# Nanobody mutations against a Haemophilus dithiol-disulfide isomerase

Target, Haemophilus dithiol-disulfide isomerase (possibly one domain): MSKTEILFSNNWNVRVSDPGEEGNVNHFFETVYLTLEAKIENGKAAYEFVRKVEDDVKVQRQFTDLDELFEFLGQYLSPVALGNVGVKIGQLNLT

Starting nanobody, numbered sequentially: QVQLQESGGGLVQAGGSLRLSCAASGNPYSLRFMGWYRQAPGKEREFVAAIVYDGGTGYADSVKGRFTISRDNAKNTVYLQMNSLKPEDTAVYYCASLGFAYWGQGTQVTVSS

This is the structural model for those sequences.
């Protein structure tokens, strides 16, 4: 009896400049992904934050304490995004 | 346990102002991340404003420039100053700890034209 809920998921492209052959500069885009999930089992949640660039995981953290989670999230999410995460956490029906 | 009590709601004409208060009692550690939300009849509860422990604030687009969230740590109280009120702001307003471990009972704000 477990389920996963997406609390926050966003991605965006970042323009990357790379030296090309013969002095040319190549430009391409990489996608940055930010996700926060709650894994719920028996009315209790564990939270997982992941930041990736393409398939390369740059940050991966787990939490069970909401004060620790929100303090950490403050490094990455705006107060608006934190407020919206709070709405979703409040909807999880935990015991 | 934390208990939250909203006050300051009421009836006001469009263009007017109200100031909501959210008094908190109990464990102050859970009050570091606070927010205001609102729910109009027949609609889902929506985010209005948040304040985080270092004083940073954020607002929904619909209220930016008109509403200001603030906190008085000595009084364990969070405020929402609402200026230039519109009929669309009519709702029950709730304060909550982020993560929604604790909710207030709500205070009605009604804006008439």
């Amino acid at each position: 009896m477990s389920k996963t809920e997406i609390l926050f998921s966003n991605n965006w492209n970042v323009r990357v400049s790379d030296p090309g052959e013969e002095g040319n500069v190549n430009h391409f885009f990489e996608t940055v992904y930010l996700t926060l999930e709650a894994k719920i089992e028996n009315g209790k949640a564990a939270y997982e934050f992941v930041r990736k660039v393409e398939d390369d995981v740059k940050v991966q953290r787990q939490f069970t304490d909401l004060d620790e989670l929100f303090e950490f999230l403050g490094q990455y999410l705006s107060p608006v995004a934190l407020g919206n995460v709070g709405v979703k956490i409040g909807q999880l029906n935990l015991t | 346990q934390v208990q939250l009590q909203e006050s300051g709601g009421g009836l006001v004409q469009a263009g007017g102002s109200l100031r909501l208060s959210c008094a908190a009692s109990g464990n102050p550690y859970s009050l570091r991340f606070m927010g205001w939300y609102r729910q109009a009849p027949g609609k889902e509860r929506e985010f209005v404003a948040a304040i985080v422990y270092d004083g940073g604030t954020g607002y929904a687009d619909s209220v930016k420039g008109r509403f200001t969230i603030s906190r008085d740590n000595a009084k364990n109280t969070v405020y929402l100053q609402m200026n230039s009120l519109k009929p669309e702001d009519t709702a029950v307003y709730y304060c909550a700890s982020l993560g929604f471990a604790y909710w207030g009972q709500g205070t009605q704000v009604t804006v008439s034209s």

All structures and binding changes were computational predictions, not measurements.

## Round 1: R32G, G58R, G99S, F100Y

For the R32G/G58R/G99S/F100Y variant, predicted binding weakened. The mutations spanned all three binding loops (CDRs). Neither the variant nor the starting design could be placed reliably on the target, so no contacts explained the loss.

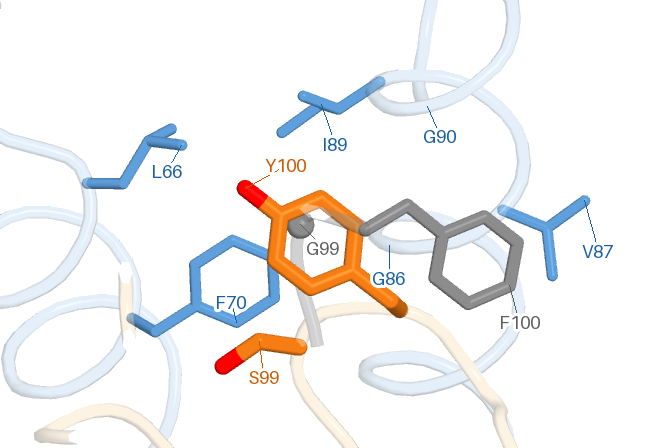
F100Y and G99S with target F70, G86 and G90 (old side chains gray, new ones orange, target residues blue). Here and below, any dashes link polar atoms that lie close in one sampled model; some don't hold up in repeat predictions, and the text doesn't count them.

## Round 2: S30D, R32H, L98G

S30D with R32H and L98G was likely a setback. It made CDR1 more acidic and removed a hydrophobic side chain from CDR3, but the binding mode remained uncertain and the cause unknown.

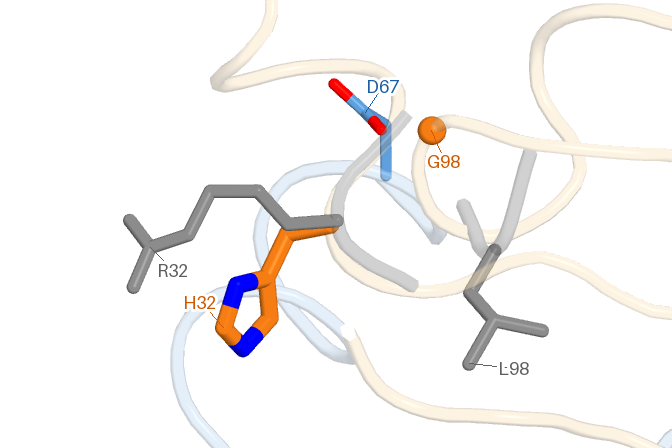
L98G and R32H with target D67, the old binder overlaid on the new pose.

## Round 3: F33Y, V52A, L98K, A101G

With F33Y, V52A, L98K and A101G, modelled binding dropped. Again there was no dependable placement to interpret, and the starting design stayed.

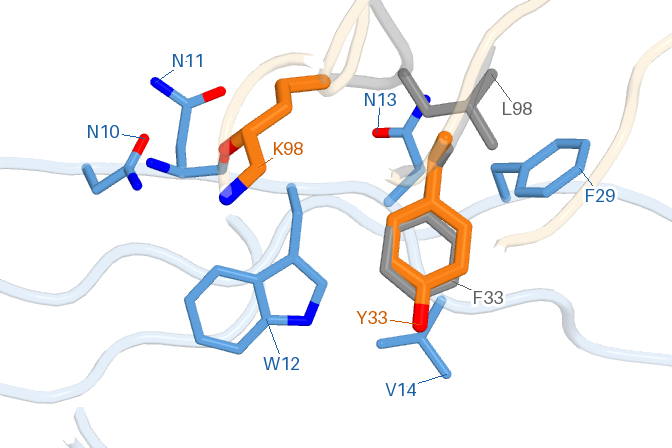
L98K and F33Y with target N10 to V14 and F29, the old binder overlaid on the new pose.

## Round 4: V52L, L98H, Y102E

Between the starting design and the V52L/L98H/Y102E variant, the model preferred the variant, which now settled against a helical patch of the target. In CDR2, L52 rested on target P79. In CDR3, H98 lay against target D67 and F70 and hydrogen-bonded to D67, while E102 made no lasting contact.

Histidine's flat, polar ring plausibly suited a spot where an aromatic residue adjoined an acidic one, although no mutation could be credited alone. All three were carried forward.

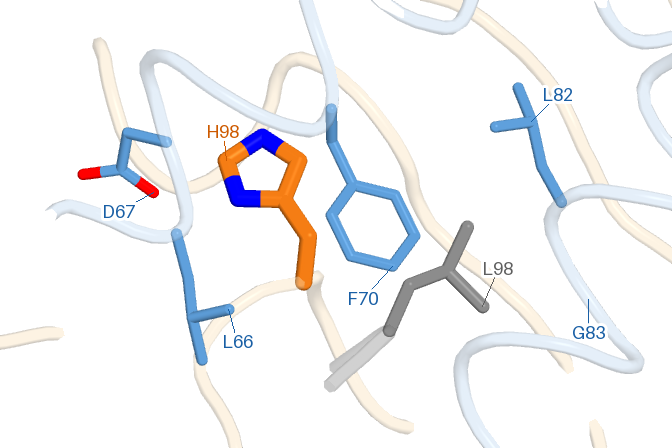
L98H with target L66, D67 and F70.

## Round 5: Y29R, G56R

Together, Y29R and G56R increased the nanobody's predicted affinity. In CDR1, Y29 had hydrogen-bonded to target E71, whereas R29 formed a salt bridge with it and leaned on target D67. In CDR2, G56 had only grazed target P79, but R56 reached a hydrogen bond with the backbone of target G74.

Arginine's length and positive charge suited acidic side chains and backbone oxygens alike, so either mutation may have helped. Both were kept.

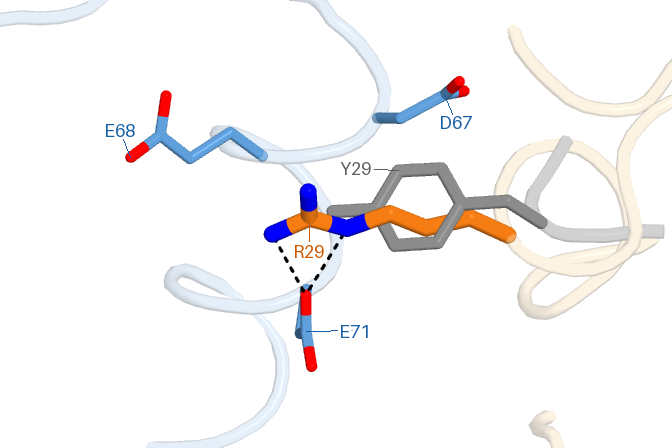
Y29R with target D67, E68 and E71.

## Round 6: G58I

Checked in silico, G58I looked like a major downgrade. G58 in CDR2 had sat just within reach of target P79 and V80, and with isoleucine the model lost its settled binding mode. There may have been no room for a side chain, or the nanobody may have needed glycine's backbone freedom.

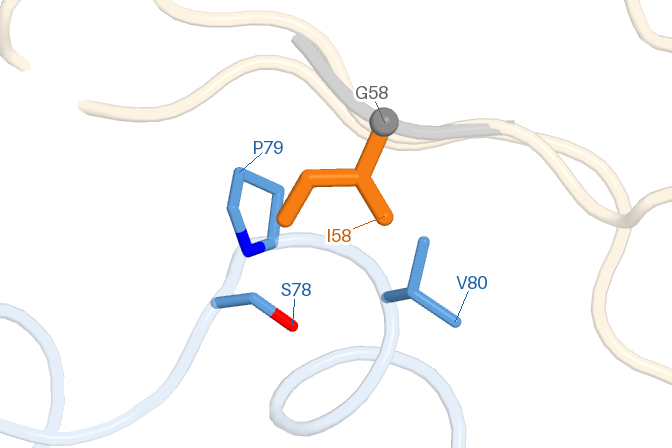
G58I with target S78, P79 and V80, the variant overlaid on the earlier pose.

## Round 7: R32Y

For the R32Y variant, computed binding strengthened. R32 in CDR1 had formed a salt bridge with target E71, while Y32 spread across target F70, E71 and G74.

Glycine leaves a helix surface exposed, and a flat ring covering that surface was probably worth more than a charge pair open to water. Y32 joined the best design so far.

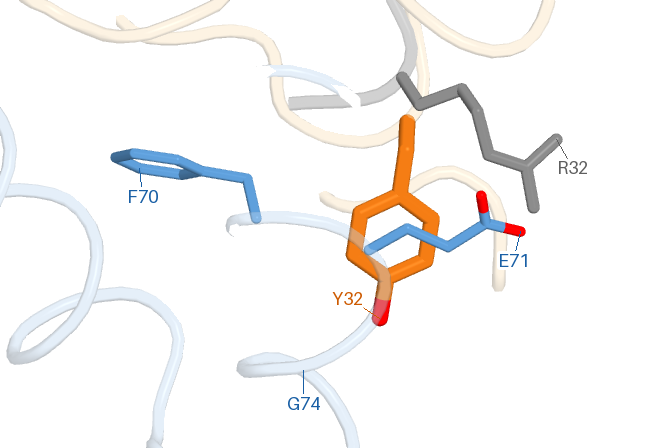
R32Y with target F70, E71 and G74.

## Round 8: F100G, E102Y

F100G with E102Y was likely a large setback. In CDR3, F100 had covered target G90, but G100 held no contact, and Y102, replacing a noncontacting glutamate, merely brushed target D67.

The rest of the interface shifted too. Nanobody R29 and A101 gained packing on target E71 and L66, respectively, while Y32 slipped off target G74 and H98 off target L66. The loss could not be assigned to either mutation alone.

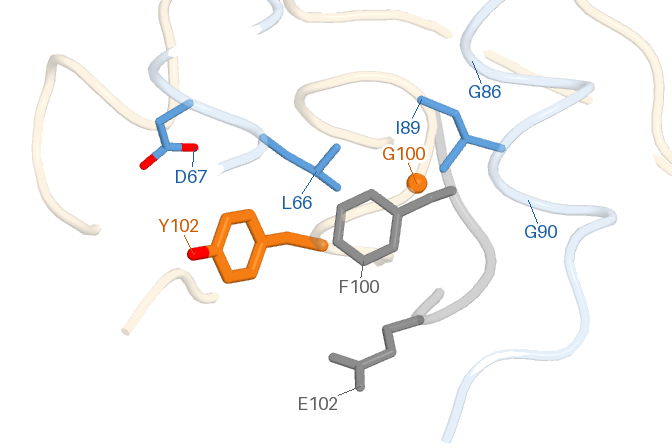
F100G and E102Y with target L66, D67 and G90.

## Round 9: F33V

With F33V, binding fell sharply in the model. F33 in CDR1 had bridged target F70, L82 and G83. The shorter valine kept F70 and L82 but missed G83, and neighboring nanobody Y32 lost target G74.

A new backbone hydrogen bond between nanobody F100 and target G86 did not compensate. This hydrophobic hollow apparently needed the reach of an aromatic ring.

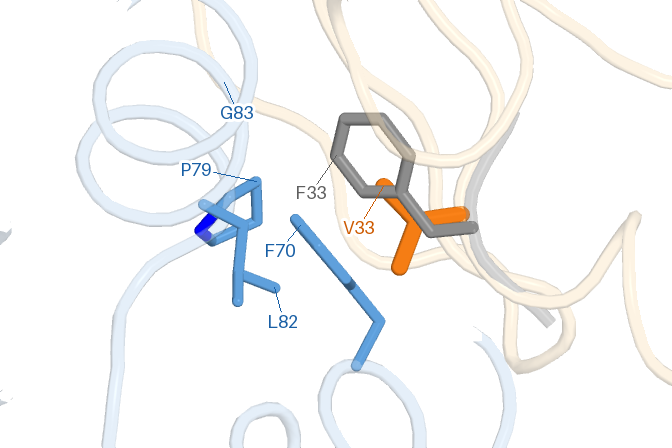
F33V with target F70, L82 and G83.

## Round 10: R29K, S30Y, F33P, L52Q

Of the best design so far and the R29K/S30Y/F33P/L52Q variant, the former was by far the better predicted binder. The variant had no trustworthy placement.

Beforehand, R29 had only skimmed target D67 and S30 had been free, while F33 and L52 together covered target F70, P79, L82 and G83. Removing the ring at 33 and making 52 polar were therefore the likeliest causes.

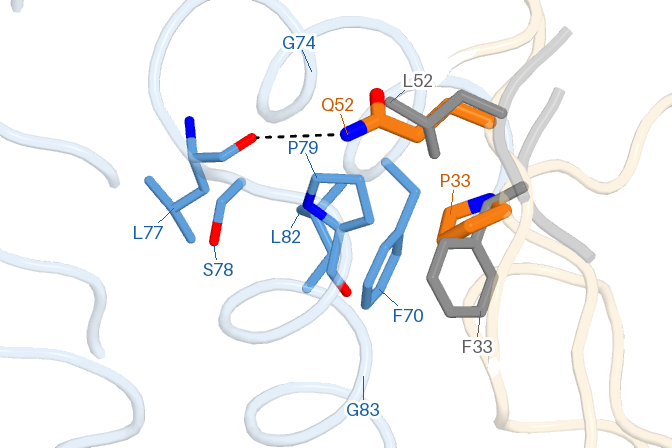
L52Q and F33P with target F70, P79, L82 and G83.

## Round 11: L52F, G99S, F100L

The combination of L52F, G99S and F100L decreased predicted affinity. F52 kept leucine's contacts with target P79 and L82 and added target G74 and S78, but nanobody Y32 lost target F70. In CDR3, position 99 traded light contact with target G86 and G90 for light contact with L66, and position 100 moved from target G90 to G86.

The bulkier F52 may have crowded Y32, or CDR3 may have fitted less well. Touching more of the target did not ensure a gain.

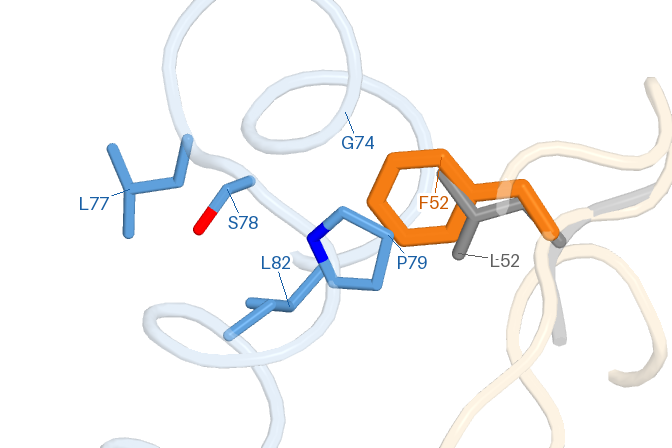
L52F with target G74, S78, P79 and L82.

## Round 12: S30T, Y32G, T57L

In silico, S30T with Y32G and T57L looked like a downgrade. Position 30 remained free, and position 57 in CDR2 still just reached target P79. G32, however, gave up all of tyrosine's packing on target F70, E71 and G74, and nanobody A50 lost target P79. The missing ring was the most plausible cause.

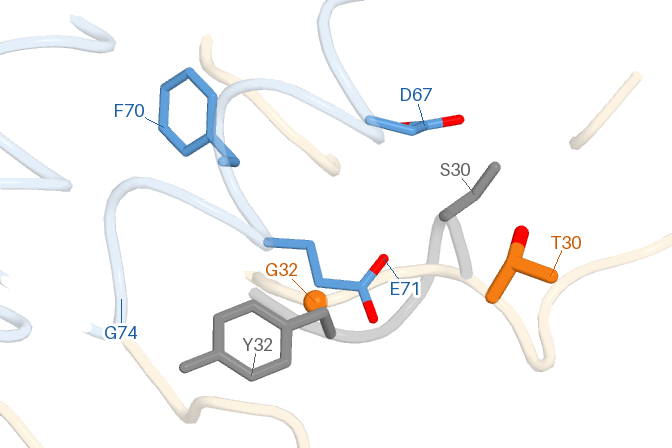
Y32G and S30T with target F70, E71 and G74.

## Round 13: Y32R, R56T, H98N

For the Y32R/R56T/H98N variant, predicted binding weakened greatly. R32 retained only a faint contact with target E71. T56 sat on target P79 without arginine's hydrogen bond to target G74, and nanobody L52 lost target L82.

N98 still hydrogen-bonded to target D67 and touched F70, but lacked histidine's packing on L66 and D67 and its bond to the D67 backbone. Asparagine seemed to supply some of histidine's polarity without its ring surface.

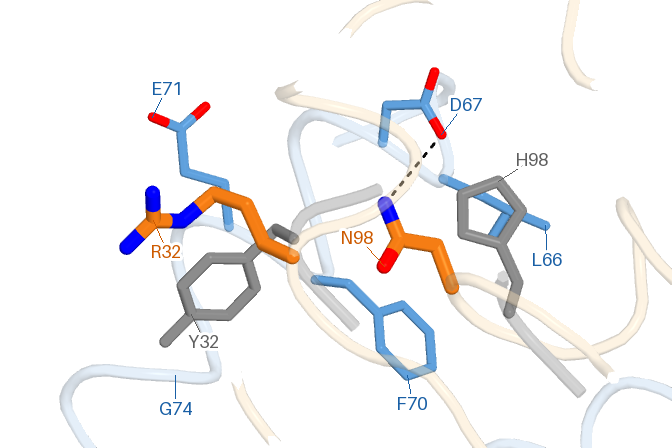
H98N and Y32R with target L66, D67, F70 and E71.

## Round 14: F33Y, F100T

F33Y with F100T was likely a wash, and neither was adopted. Y33 covered target F70, L82 and G83 as phenylalanine had, while T100 let go of target G90. Unless opposing effects cancelled, position 33 tolerated a hydroxyl on its ring and the ring at 100 contributed little.

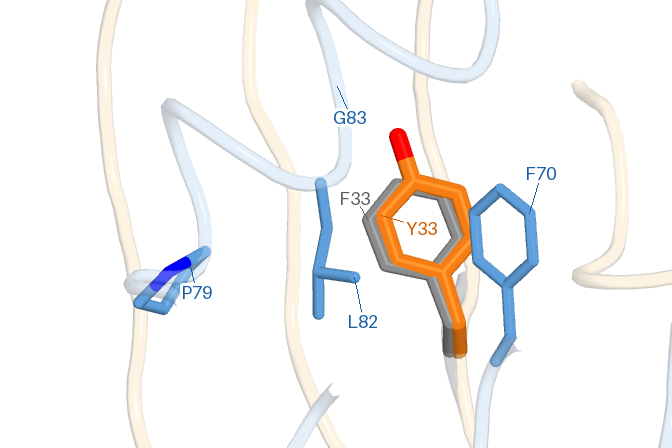
F33Y with target F70, L82 and G83.

## Round 15: Y32R, L52Y, R56I, H98L

With Y32R, L52Y, R56I and H98L, modelled binding dropped steeply. Y52 stayed on target P79 and L82 and added a hydrogen bond to the backbone of target L77.

Against that, R32 had no stable contact, I56 only grazed target P79, and L98 kept only target F70. Neither hydrophobic side chain could replace the hydrogen bonds to target G74 and D67, and nanobody F33 also lost target G83. These losses probably added up.

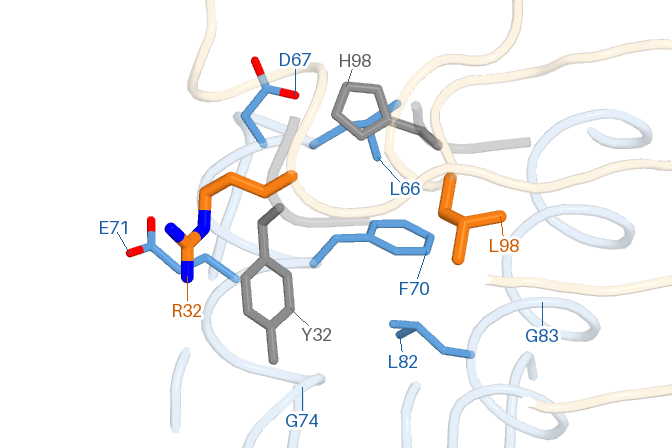
H98L and Y32R with target D67, F70, E71 and G74.

## Round 16: P28I, S97H, F100G, A101G

Between the best design so far and the P28I/S97H/F100G/A101G variant, the stronger predicted binder was the variant. Positions 28 and 101 had no persistent contact before or after. H97, replacing a noncontacting serine, took over hydrogen bonding to target D67 from H98, which remained on target L66 and F70.

G100 left target G90 and lightly touched L66 and I89, while nanobody G99 gained a backbone-to-backbone hydrogen bond with target G90. The added glycines may have let CDR3 lie closer to the helix. F100G had also been part of a loss in round 8, so its effect probably depended on its companions. All four mutations were carried forward.

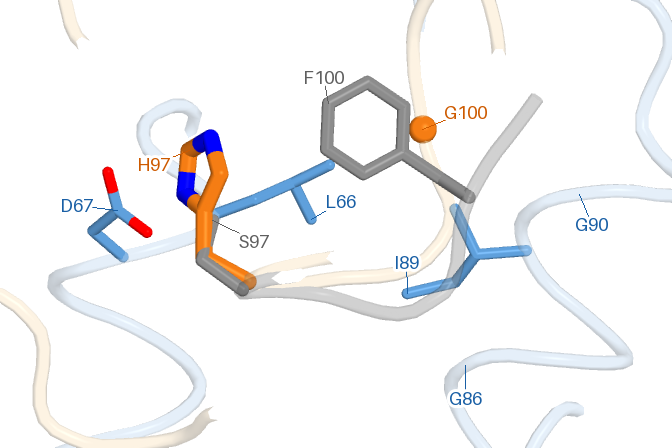
F100G and S97H with target L66, D67, I89 and G90.

## Round 17: Y32R, H98K

Y32R with H98K greatly reduced predicted affinity. R32 formed a salt bridge with target E71 but abandoned F70 and G74, and K98 kept target L66 while exchanging F70 for D67.

Nanobody G99 lost its bond to target G90, although framework E44 gained one to target Q91. Taking both rings off target F70 probably cost more than the new polar contacts returned.

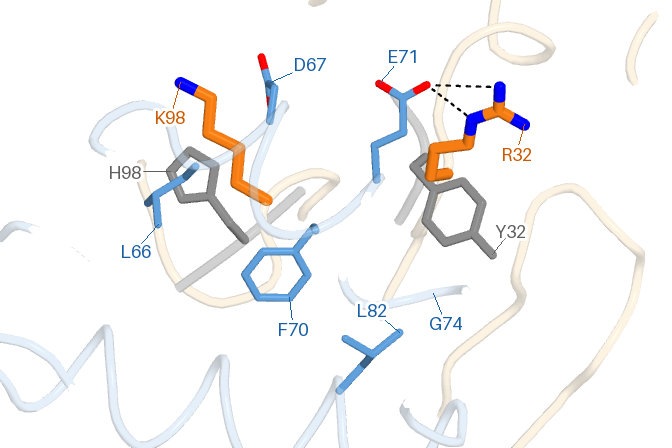
H98K and Y32R with target D67, F70 and E71.

## Round 18: H98R, G99R

Checked in silico, H98R with G99R looked like a severe downgrade. R98 stayed on target L66 and formed a salt bridge with D67, but left F70. R99 lay along target G86 and I89 and hydrogen-bonded to the G86 backbone, giving up glycine's bond to target G90. The long side chains may have disturbed the close fit of CDR3.

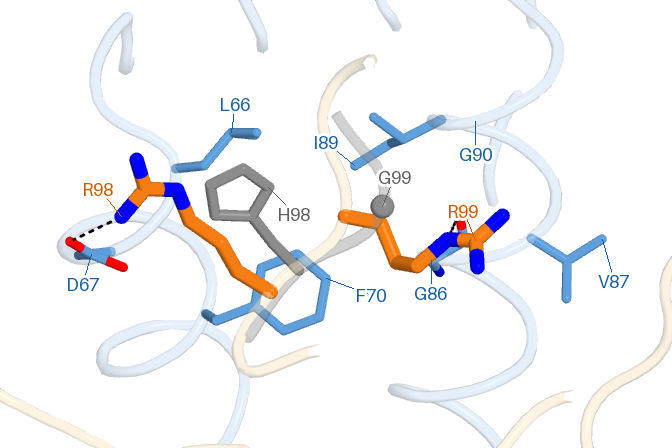
G99R and H98R with target D67, F70, G86 and G90.

## Round 19: G58A, G99D

For the G58A/G99D variant, computed binding weakened sharply, and no reliable placement remained. G58 had been close to target P79 and V80, and G99 had been bonded to the backbone of target G90. Either tight approach may have required glycine, but the two effects were not separated.

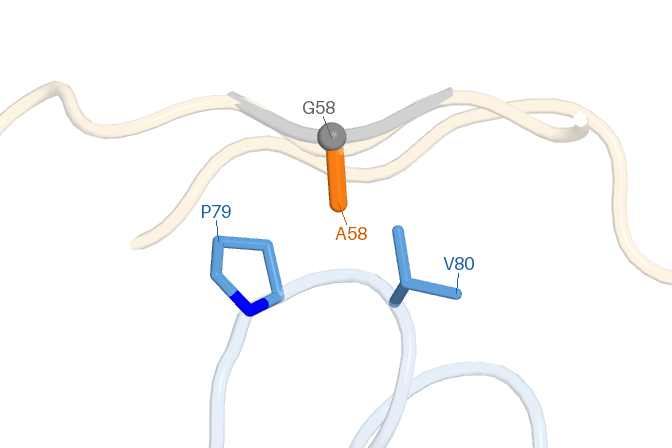
G58A with target P79 and V80, the variant overlaid on the earlier pose.

## Final design

The overall best came from round 16 and carried P28I, Y29R, R32Y, V52L, G56R, S97H, L98H, F100G, A101G and Y102E. It had a confidently modelled interface and was predicted to bind far better than the start.

Final sequence: QVQLQESGGGLVQAGGSLRLSCAASGNIRSLYFMGWYRQAPGKEREFVAAILYDGRTGYADSVKGRFTISRDNAKNTVYLQMNSLKPEDTAVYYCAHHGGGEWGQGTQVTVSS

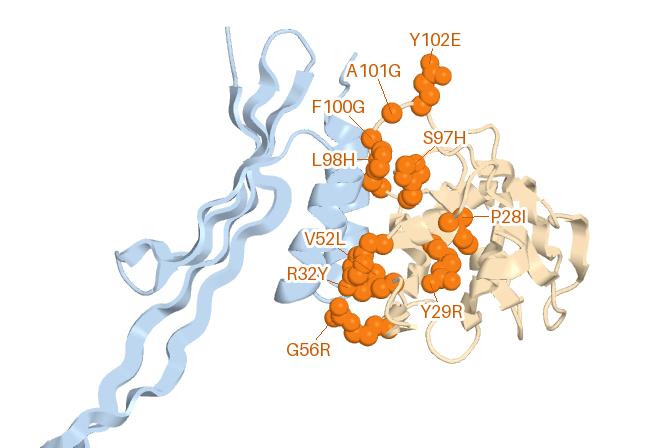
The final complex, with the target pale blue, the binder pale orange and side chains that differ from the start as orange spheres.

## What the target wanted from a binder

The predictions favored rings laid over the target's helical surface around F70 and its exposed glycines. The clearest evidence was for nanobody Y32 across target F70, E71 and G74, and for F33 across target F70, L82 and G83, where tyrosine also seemed acceptable. H98 added a ring against target L66 and F70.

Nanobody L52 and A50 provided hydrophobic cover for target P79, with L52 also reaching L82. The unmutated framework contributed too: F47 lay on target V80 and G83, and Y37 on target G83 and V87, with a hydrogen bond to the G83 backbone.

Around this core, the model favored hydrogen bonds from nanobody R56 to the target G74 backbone, from H97 to target D67, and between the backbones of nanobody G99 and target G90, though none was tested in isolation.

The predictions argued against shrinking the ring at nanobody position 33 or trading rings at 32 and 98 for positive charges, even where a salt bridge formed. Replacing G58 or G99 also fared badly, with firmer evidence at 58, since G99 never changed alone.